# Nanobody side chains against the helix and strand surface of RelE

The translation repressor RelE from Phyllobacteriaceae presents a binder with a surface of mixed chemistry. Hydrophobic side chains lie among arginines, lysines and glutamates, across both helices and strands, and covering the oily groups means working close to those charges. All structures and outcomes here were computed, so every gain or loss of binding is a prediction that was not measured.

Target sequence: MSWRVEFTLRAKKDIERLSTKDQRRILEFLSGRVSAHPDPKVLAKRLTATKEEAWRFRVGDYRIIVQFWDSRLVVLVVEIGNRREVYR

Starting nanobody (VHH): QVQLVESGGGLVQPGGSLRLSCAASGSLFGFSRMGWYRQAPGKQRELVAHINSGGSTKYADSVKGRFTISRDNAKNTVYLQMNSLKPEDTAVYYCNERFDVRLPDGSITTLPIDSWGQGTQVTVSS

In silico complex, binder last:
């Protein structure tokens, strides 16, 4: 079972701003750990303060905010932010 | 950091064949668009062929029918089979890796950064 990874326009802009090294690190995590995992929610923490169910992965200095669309087997990447700048 | 490693270049007579190889990182399989570019002395680097993560290919007009790009996803390796080689194919051939992302509307877009190999020389001469 594999999950398809999709990016919102926000998440695409977020990853584009990162160094080549960090882009690769995040993409390797999404492709190697998340996409192939039968239940990728076990790798994430659920966030409680949103209208839609959202989850967070942590990769190095970054937090990756996602939604899981279980019926379509999609992991939607919504936002990528630096952990040190997460006060919002 | 990814290191793309090309191999398979060399000296060959006109009409001959060579197969180039480029090994890339396996963990990026779901996102990789792989390509071959070439640069002859005094000329700009030009696309030869590319293959996206879904297997769709594109070729430069000058190589259609003679060159074939393929990928082995188990080895994370892209190949360029070059047949019916001509002197004008003489160049340094570079492997290129770019990344595709899928948007929710089903469209695929390519991130603006890429990685290049060091190049392998192909010389076609009698």

Residues are numbered sequentially along each chain, without an antibody numbering scheme. Each design was made from, and compared with, the best one so far, called the template.

## CDR3 across the site

E97D was predicted to bind more weakly than the starting template. The binder's Glu97 had formed a salt bridge with the target's Arg24, and with aspartate the model found no reliable placement for the nanobody. The charge was the same but the side chain was a carbon shorter, which suggests that reach mattered.

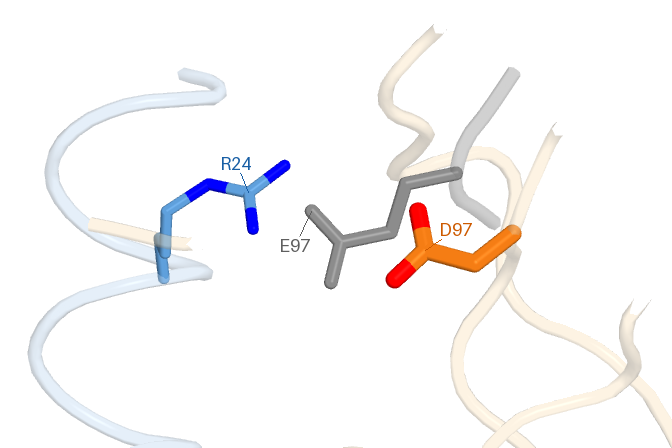
E97D beside the target's Arg24, with the old side chain gray, the new one orange and target residues blue. Here and below, any dashes link polar atoms that lie close in one sampled model; the text follows the consensus of the predictions, so the two can differ.

With R102F/P104I, predicted binding was greatly reduced. The binder's Arg102 had rested against the target's Arg4 and Glu6 and shared a backbone hydrogen bond with Phe7, while binder Pro104 only grazed the surface. Phenylalanine removed a like charge near Arg4 but also a potential partner for Glu6. The complex became uncertain, and the two changes could not be separated.

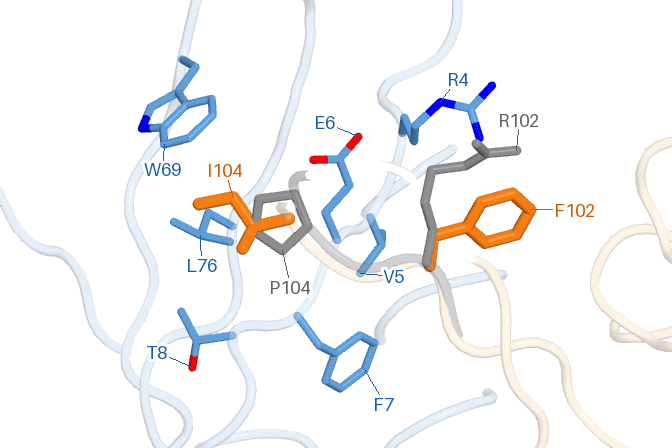
R102F/P104I with target residues including Arg4, Glu6, Phe7, Trp69 and Leu76.

V101R was far less likely to bind, by the model. The binder's Val101 had packed against the target's Phe7, and the arginine design had no dependable pose. A long, positive side chain probably suited neither that aromatic contact nor the target's nearby Lys12.

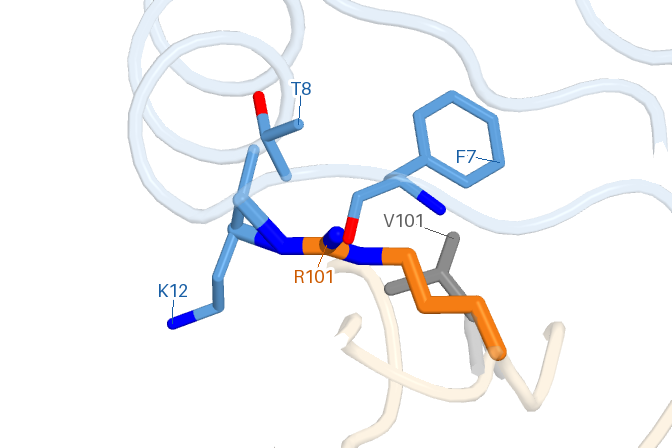
V101R with the target's Phe7, Thr8 and Lys12.

L111P/I113V scored below the template. The binder's Leu111 had covered the target's Ile15, and binder Ile113 had lain against target Thr20 and Gln23. Both replacements offered less hydrophobic bulk, and proline also restricts the backbone. Either could have contributed, but the modelled complex was too uncertain to show how.

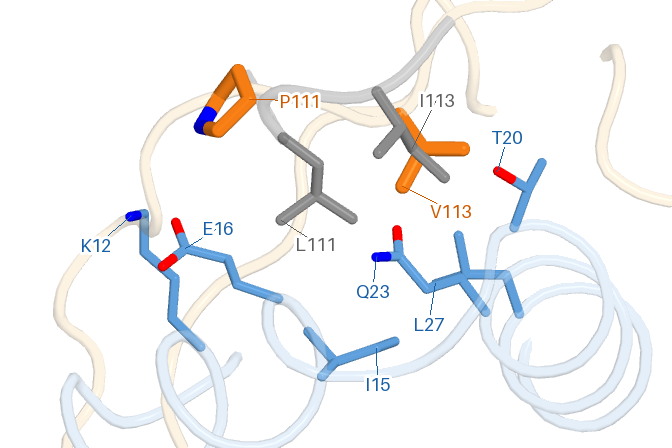
L111P/I113V laid onto the earlier design's pose, with target residues including Ile15, Thr20 and Gln23.

## CDR1 and the CDR3 margins

Predicted binding was reduced by G30L/L111M. Binder Leu30 made no lasting contact where glycine had brushed the target's Ser31. Binder Met111 kept target Ile15 and also reached Glu16 and Leu27, and binder Ile113 picked up target Arg24. However, binder Val2 lost Arg24, and binder Phe31 lost the target's Val5 and Leu27. The new packing may not have repaid those losses.

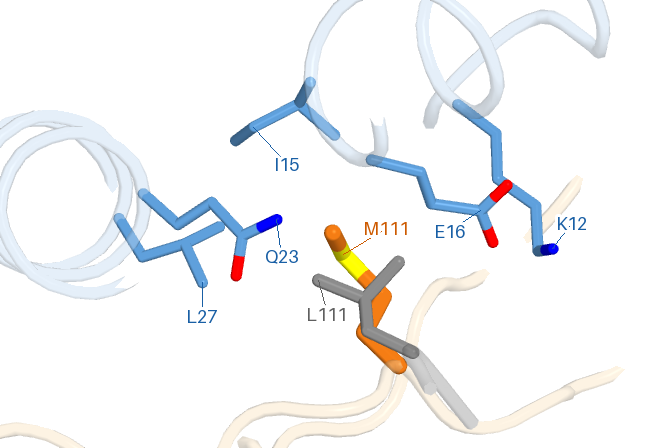
L111M with target residues including Ile15, Glu16 and Leu27.

P104V left predicted binding about unchanged and was not kept. Unlike proline, the binder's Val104 had a backbone NH to donate. It formed a backbone hydrogen bond with the target's Phe7 and packed against Trp69 and Leu76, while binder Leu103 gained target Phe7 and Lys12. These additions looked favorable, yet brought no clear gain.

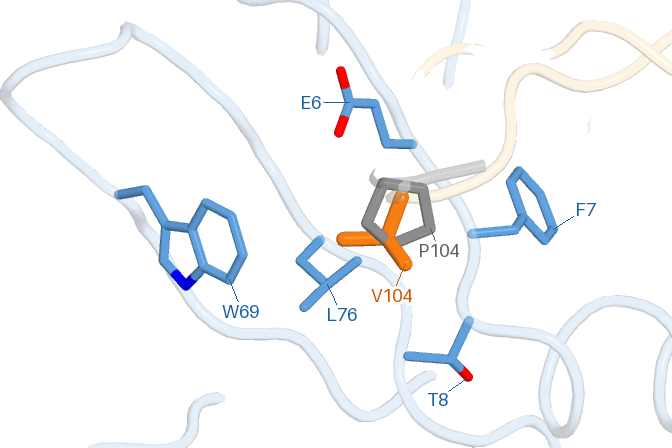
P104V with target residues including Phe7, Trp69 and Leu76.

L28I/P112G was predicted to bind more tightly and became the template. The binder's Ile28 touched the same target residues as leucine had: Arg24, Leu27 and Glu28. Binder Gly112 gave up the proline's packing against target Glu16. A better fit of the branched side chain or a freer CDR3 backbone might have helped, but the contacts did not explain the improvement.

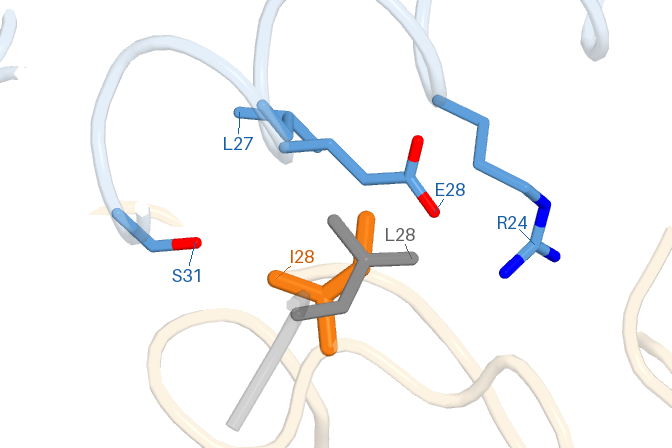
L28I with the target's Arg24, Leu27, Glu28 and Ser31.

## CDR3 around the target's Phe7 and Lys12

R102K/T110V scored far below the new template, and no convincing complex emerged. The binder's Thr110 had only skimmed target Lys12 and Glu16, whereas binder Arg102 had been well engaged with the strand at Arg4 and Glu6. Lysine kept the charge but lacked arginine's flat, hydrogen-bonding guanidinium group. That was a plausible cause, although the loss of the threonine hydroxyl could not be excluded.

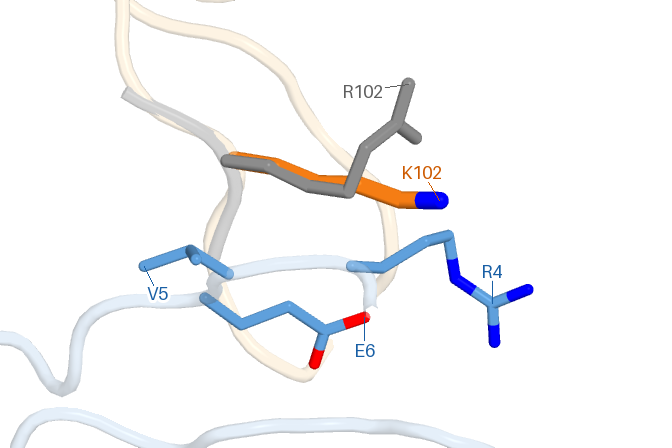
R102K with the target's Arg4, Val5 and Glu6.

For V101D/P104N, predicted binding fell sharply and the pose was unresolved. In this template the binder's Val101 packed against both Phe7 and Lys12 of the target. Aspartate might have paired with the lysine, but it also brought a charge next to an aromatic ring. Binder Asn104 added a polar group near the target's Leu76, so both changes may have been poor matches.

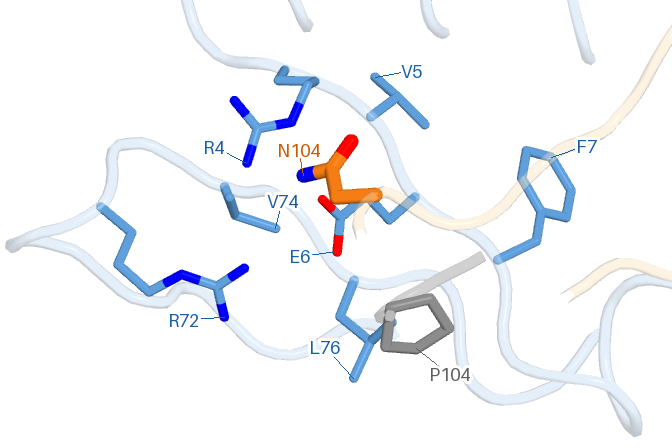
P104N laid onto the earlier design's pose, with target residues including Glu6, Phe7 and Leu76.

The model made V101W/I113A much less likely to bind and could not place it with confidence. Tryptophan kept binder position 101 hydrophobic but may have been too large for the space beside the target's Phe7. Alanine shortened binder Ile113, which by then had only a faint contact with target Thr20 and Gln23. Crowding at 101 seemed the likelier cause, though it was not isolated.

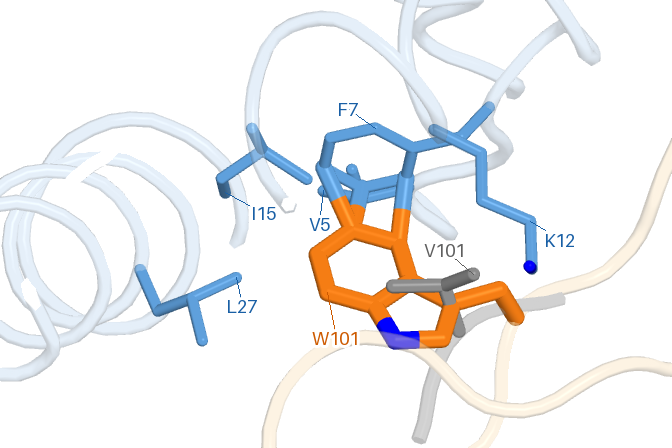
V101W with target residues including Phe7, Lys12 and Ile15.

L103N was predicted to bind more weakly. The binder's Leu103 had packed against the target's Leu9, whereas asparagine made a hydrogen bond to target Lys12. Binder Leu111 also lost its contact with target Ile15. A hydrogen bond to a lysine must compete with water, and this one apparently did not make up for the hydrophobic packing.

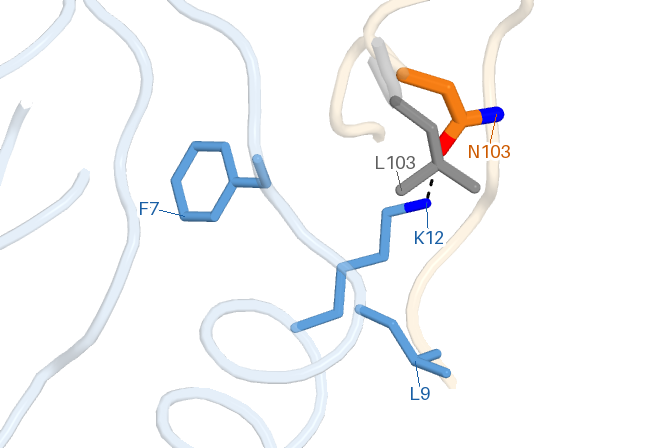
L103N with the target's Phe7, Leu9 and Lys12.

L103F/L111Y greatly reduced predicted binding. The two binder leucines had covered the target's Leu9 and Ile15, respectively. Rigid aromatic rings may have fitted these aliphatic contacts poorly, but without a trustworthy pose neither change could be singled out.

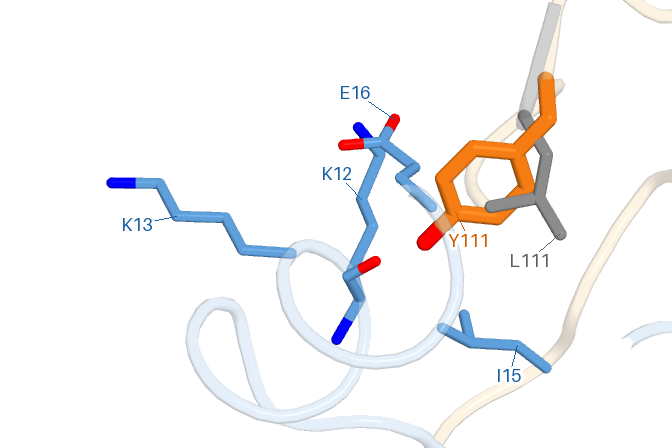
L111Y laid onto the earlier design's pose, with the target's Lys12, Lys13, Ile15 and Glu16.

## The Arg24 helix and its surroundings

G26Q/F99E was predicted to bind far more weakly, and its placement was uncertain. The binder's Gly26 had made a backbone hydrogen bond to the target's Arg24, and binder Phe99 had packed against Arg24 and Leu27. Glutamate complemented the arginine in principle, but replaced hydrophobic cover beside Leu27 with a charge. Glutamine may also have disfavored a backbone shape that glycine allowed.

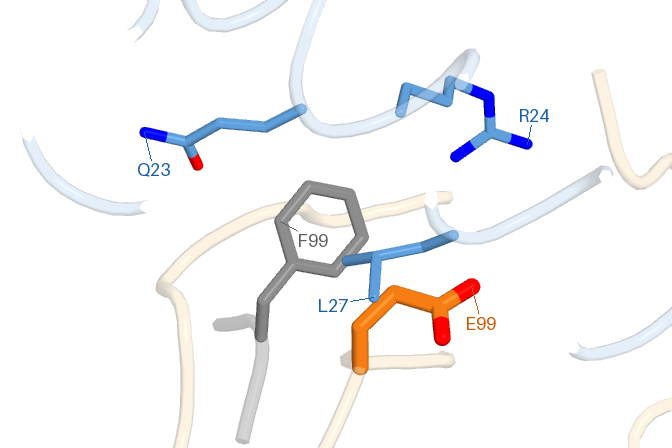
F99E with the target's Gln23, Arg24 and Leu27.

E97Y/L111Y also scored far below the template. Binder Tyr97 made no stable target contact, so the salt bridge to the target's Arg24 was gone. Binder Tyr111 still reached target Ile15 and added Glu16, while binder Ile28 lost target Leu27. The missing salt bridge fitted the earlier E97D result, but Tyr111 had now appeared in two much lower-scoring designs and remained suspect too.

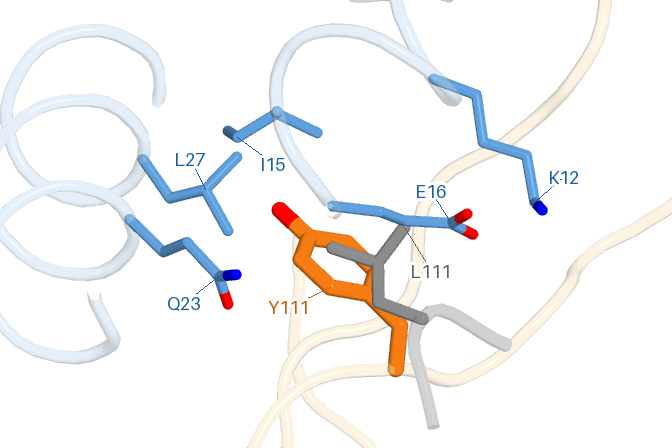
L111Y with target residues including Ile15, Glu16 and Leu27.

S53G/P104V improved predicted binding and was carried forward as the template. Binder position 53, in CDR2, had no persistent target contact with either residue. Binder Val104 again bonded to the backbone of target Phe7 and packed against Trp69 and Leu76, while binder Leu103 left target Leu9.

CDR1 shifted too: binder Ser27 made hydrogen bonds to target Arg24 and Glu28, binder Phe29 packed against Arg24, and binder Ile28 lost target Leu27 and Glu28. Since P104V alone had been neutral on the starting template, the gain could not be assigned to it alone.

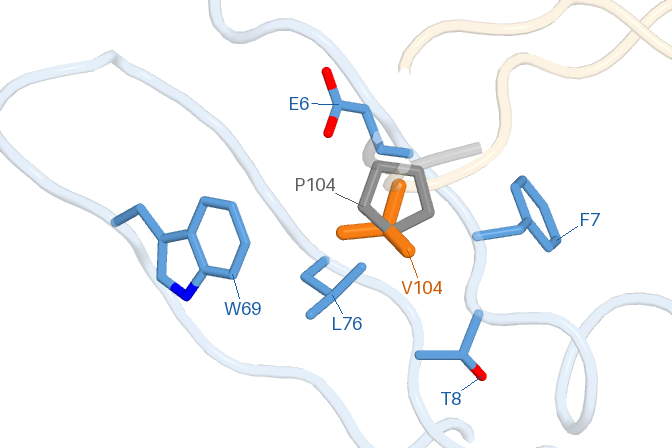
P104V with target residues including Phe7, Trp69 and Leu76.

F99L was more likely to bind, by the model, and became the next template. Binder Leu99 kept the phenylalanine's contact with target Arg24 but no longer reached Leu27. Binder Ile28 now packed against both, and binder Gly26 regained its backbone hydrogen bond to Arg24. The hydrogen bonds from binder Ser27 and the packing of binder Phe29 on Arg24 were lost. A smaller side chain that was still hydrophobic may have let CDR1 sit better on the helix.

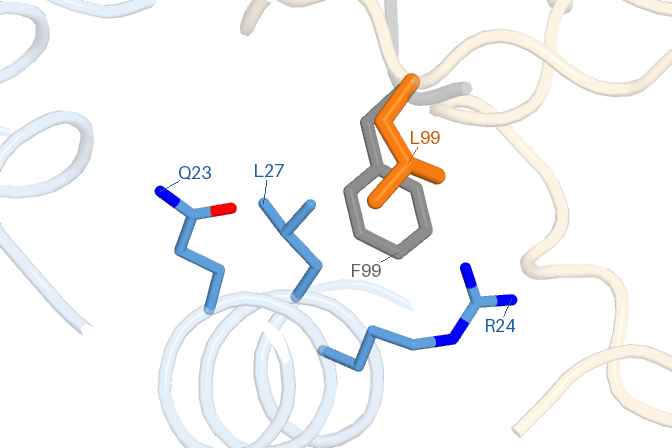
F99L with the target's Gln23, Arg24 and Leu27.

## CDR1 and the periphery

With F29M, predicted binding was reduced. The backbone of binder residue 29 bonded to the target's Ser31 both before and after, so the contacts gave no explanation. The phenylalanine ring may have supported the shape of CDR1 better than flexible methionine did.

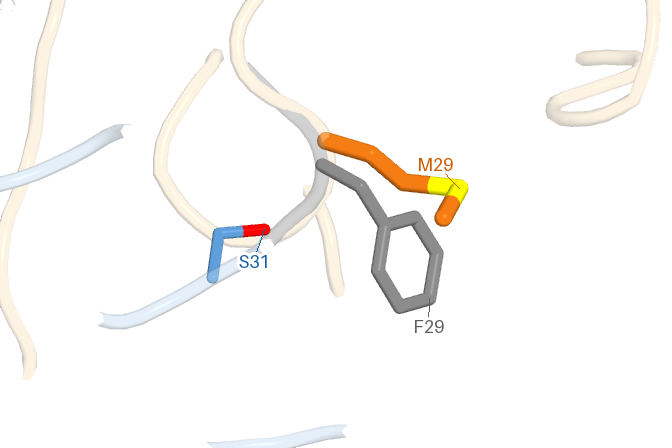
F29M with the target's Ser31.

G53S/G112P, which restored two starting residues, scored about level with the template and was not adopted. Binder Ser53 stayed clear of the target. Binder Pro112 and Leu111 packed against target Glu16, and binder Ser115 gained a hydrogen bond to target Arg24. Against that, binder Gly26 and Phe29 lost their backbone hydrogen bonds, and binder Phe31 lost target Phe7. The two glycines therefore seemed dispensable as a pair in this template.

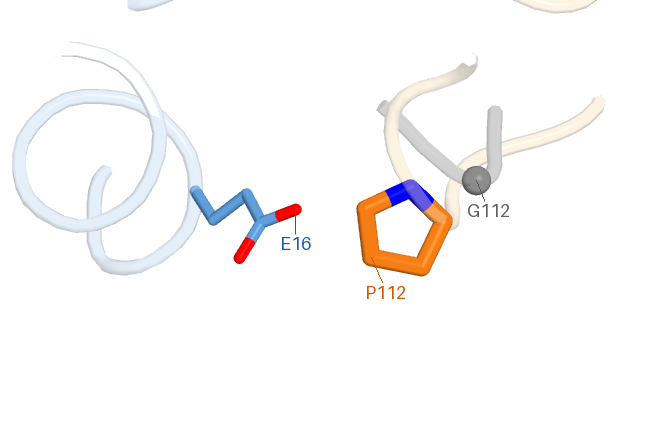
G112P with the target's Glu16.

S27N was predicted to bind more weakly. The binder's Ser27 had only grazed target Arg24, whereas Asn27 made a backbone hydrogen bond to target Ser31, and binder Ser25 made one to Arg24. These replaced the bonds from binder Phe29 and Gly26, and binder Leu99 lost its packing on Arg24. CDR1 appeared to have slipped into a less favorable register along the helix.

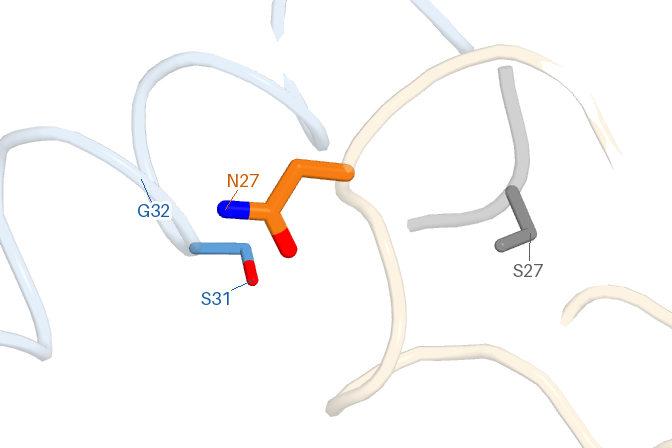
S27N with the target's Ser31 and Gly32, the old binder laid onto the new pose.

## What the predictions favor on RelE

The best design carried L28I/S53G/F99L/P104V/P112G. It was predicted to bind far more tightly than the starting nanobody, and its interface was modelled with confidence.

Final sequence: QVQLVESGGGLVQPGGSLRLSCAASGSIFGFSRMGWYRQAPGKQRELVAHINGGGSTKYADSVKGRFTISRDNAKNTVYLQMNSLKPEDTAVYYCNERLDVRLVDGSITTLGIDSWGQGTQVTVSS

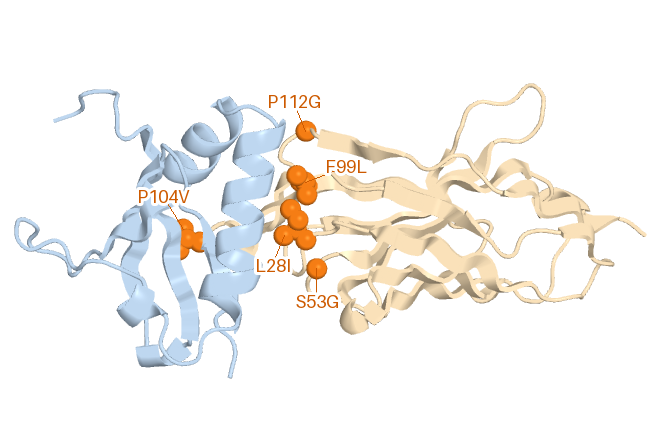
The whole final complex, with the target pale blue, the binder pale orange and side chains that differ from the start as orange spheres.

On the helix, the predictions favored surrounding the target's Arg24. Binder Glu97 supplied a full-length acidic side chain, Gly26 a backbone hydrogen bond, and Val2, Ile28 and Leu99 aliphatic packing. Leucine was preferred to phenylalanine at binder position 99. Binder Phe31 covered the target's Val5, Phe7, Leu27 and Leu30, although it was never varied. The binder's Ser27 and Phe29 each fared better than the one alternative tried.

Along the strand, the favored arrangement had the backbones of binder Arg102 and Val104 bonded to the target's Phe7. Arg102 also formed a salt bridge with target Glu6, despite the nearby Arg4, and Val104 packed against target Trp69 and Leu76. Modest aliphatic side chains suited the rest: binder Val101 and Leu103 against target Phe7 and Lys12, and binder Leu111 against target Ile15.

The predictions argued against shortening the binder's Glu97, placing a positive charge at 101, or trading the leucine at 103 for a polar contact. Replacing Arg102, making 99 or 101 acidic, and putting aromatic rings at 101, 103 or 111 also scored poorly, though only in combination with other changes. Added contacts alone were an unreliable guide, and the model favored designs that kept both the Arg24 salt bridge and compact hydrophobic packing around it and Phe7.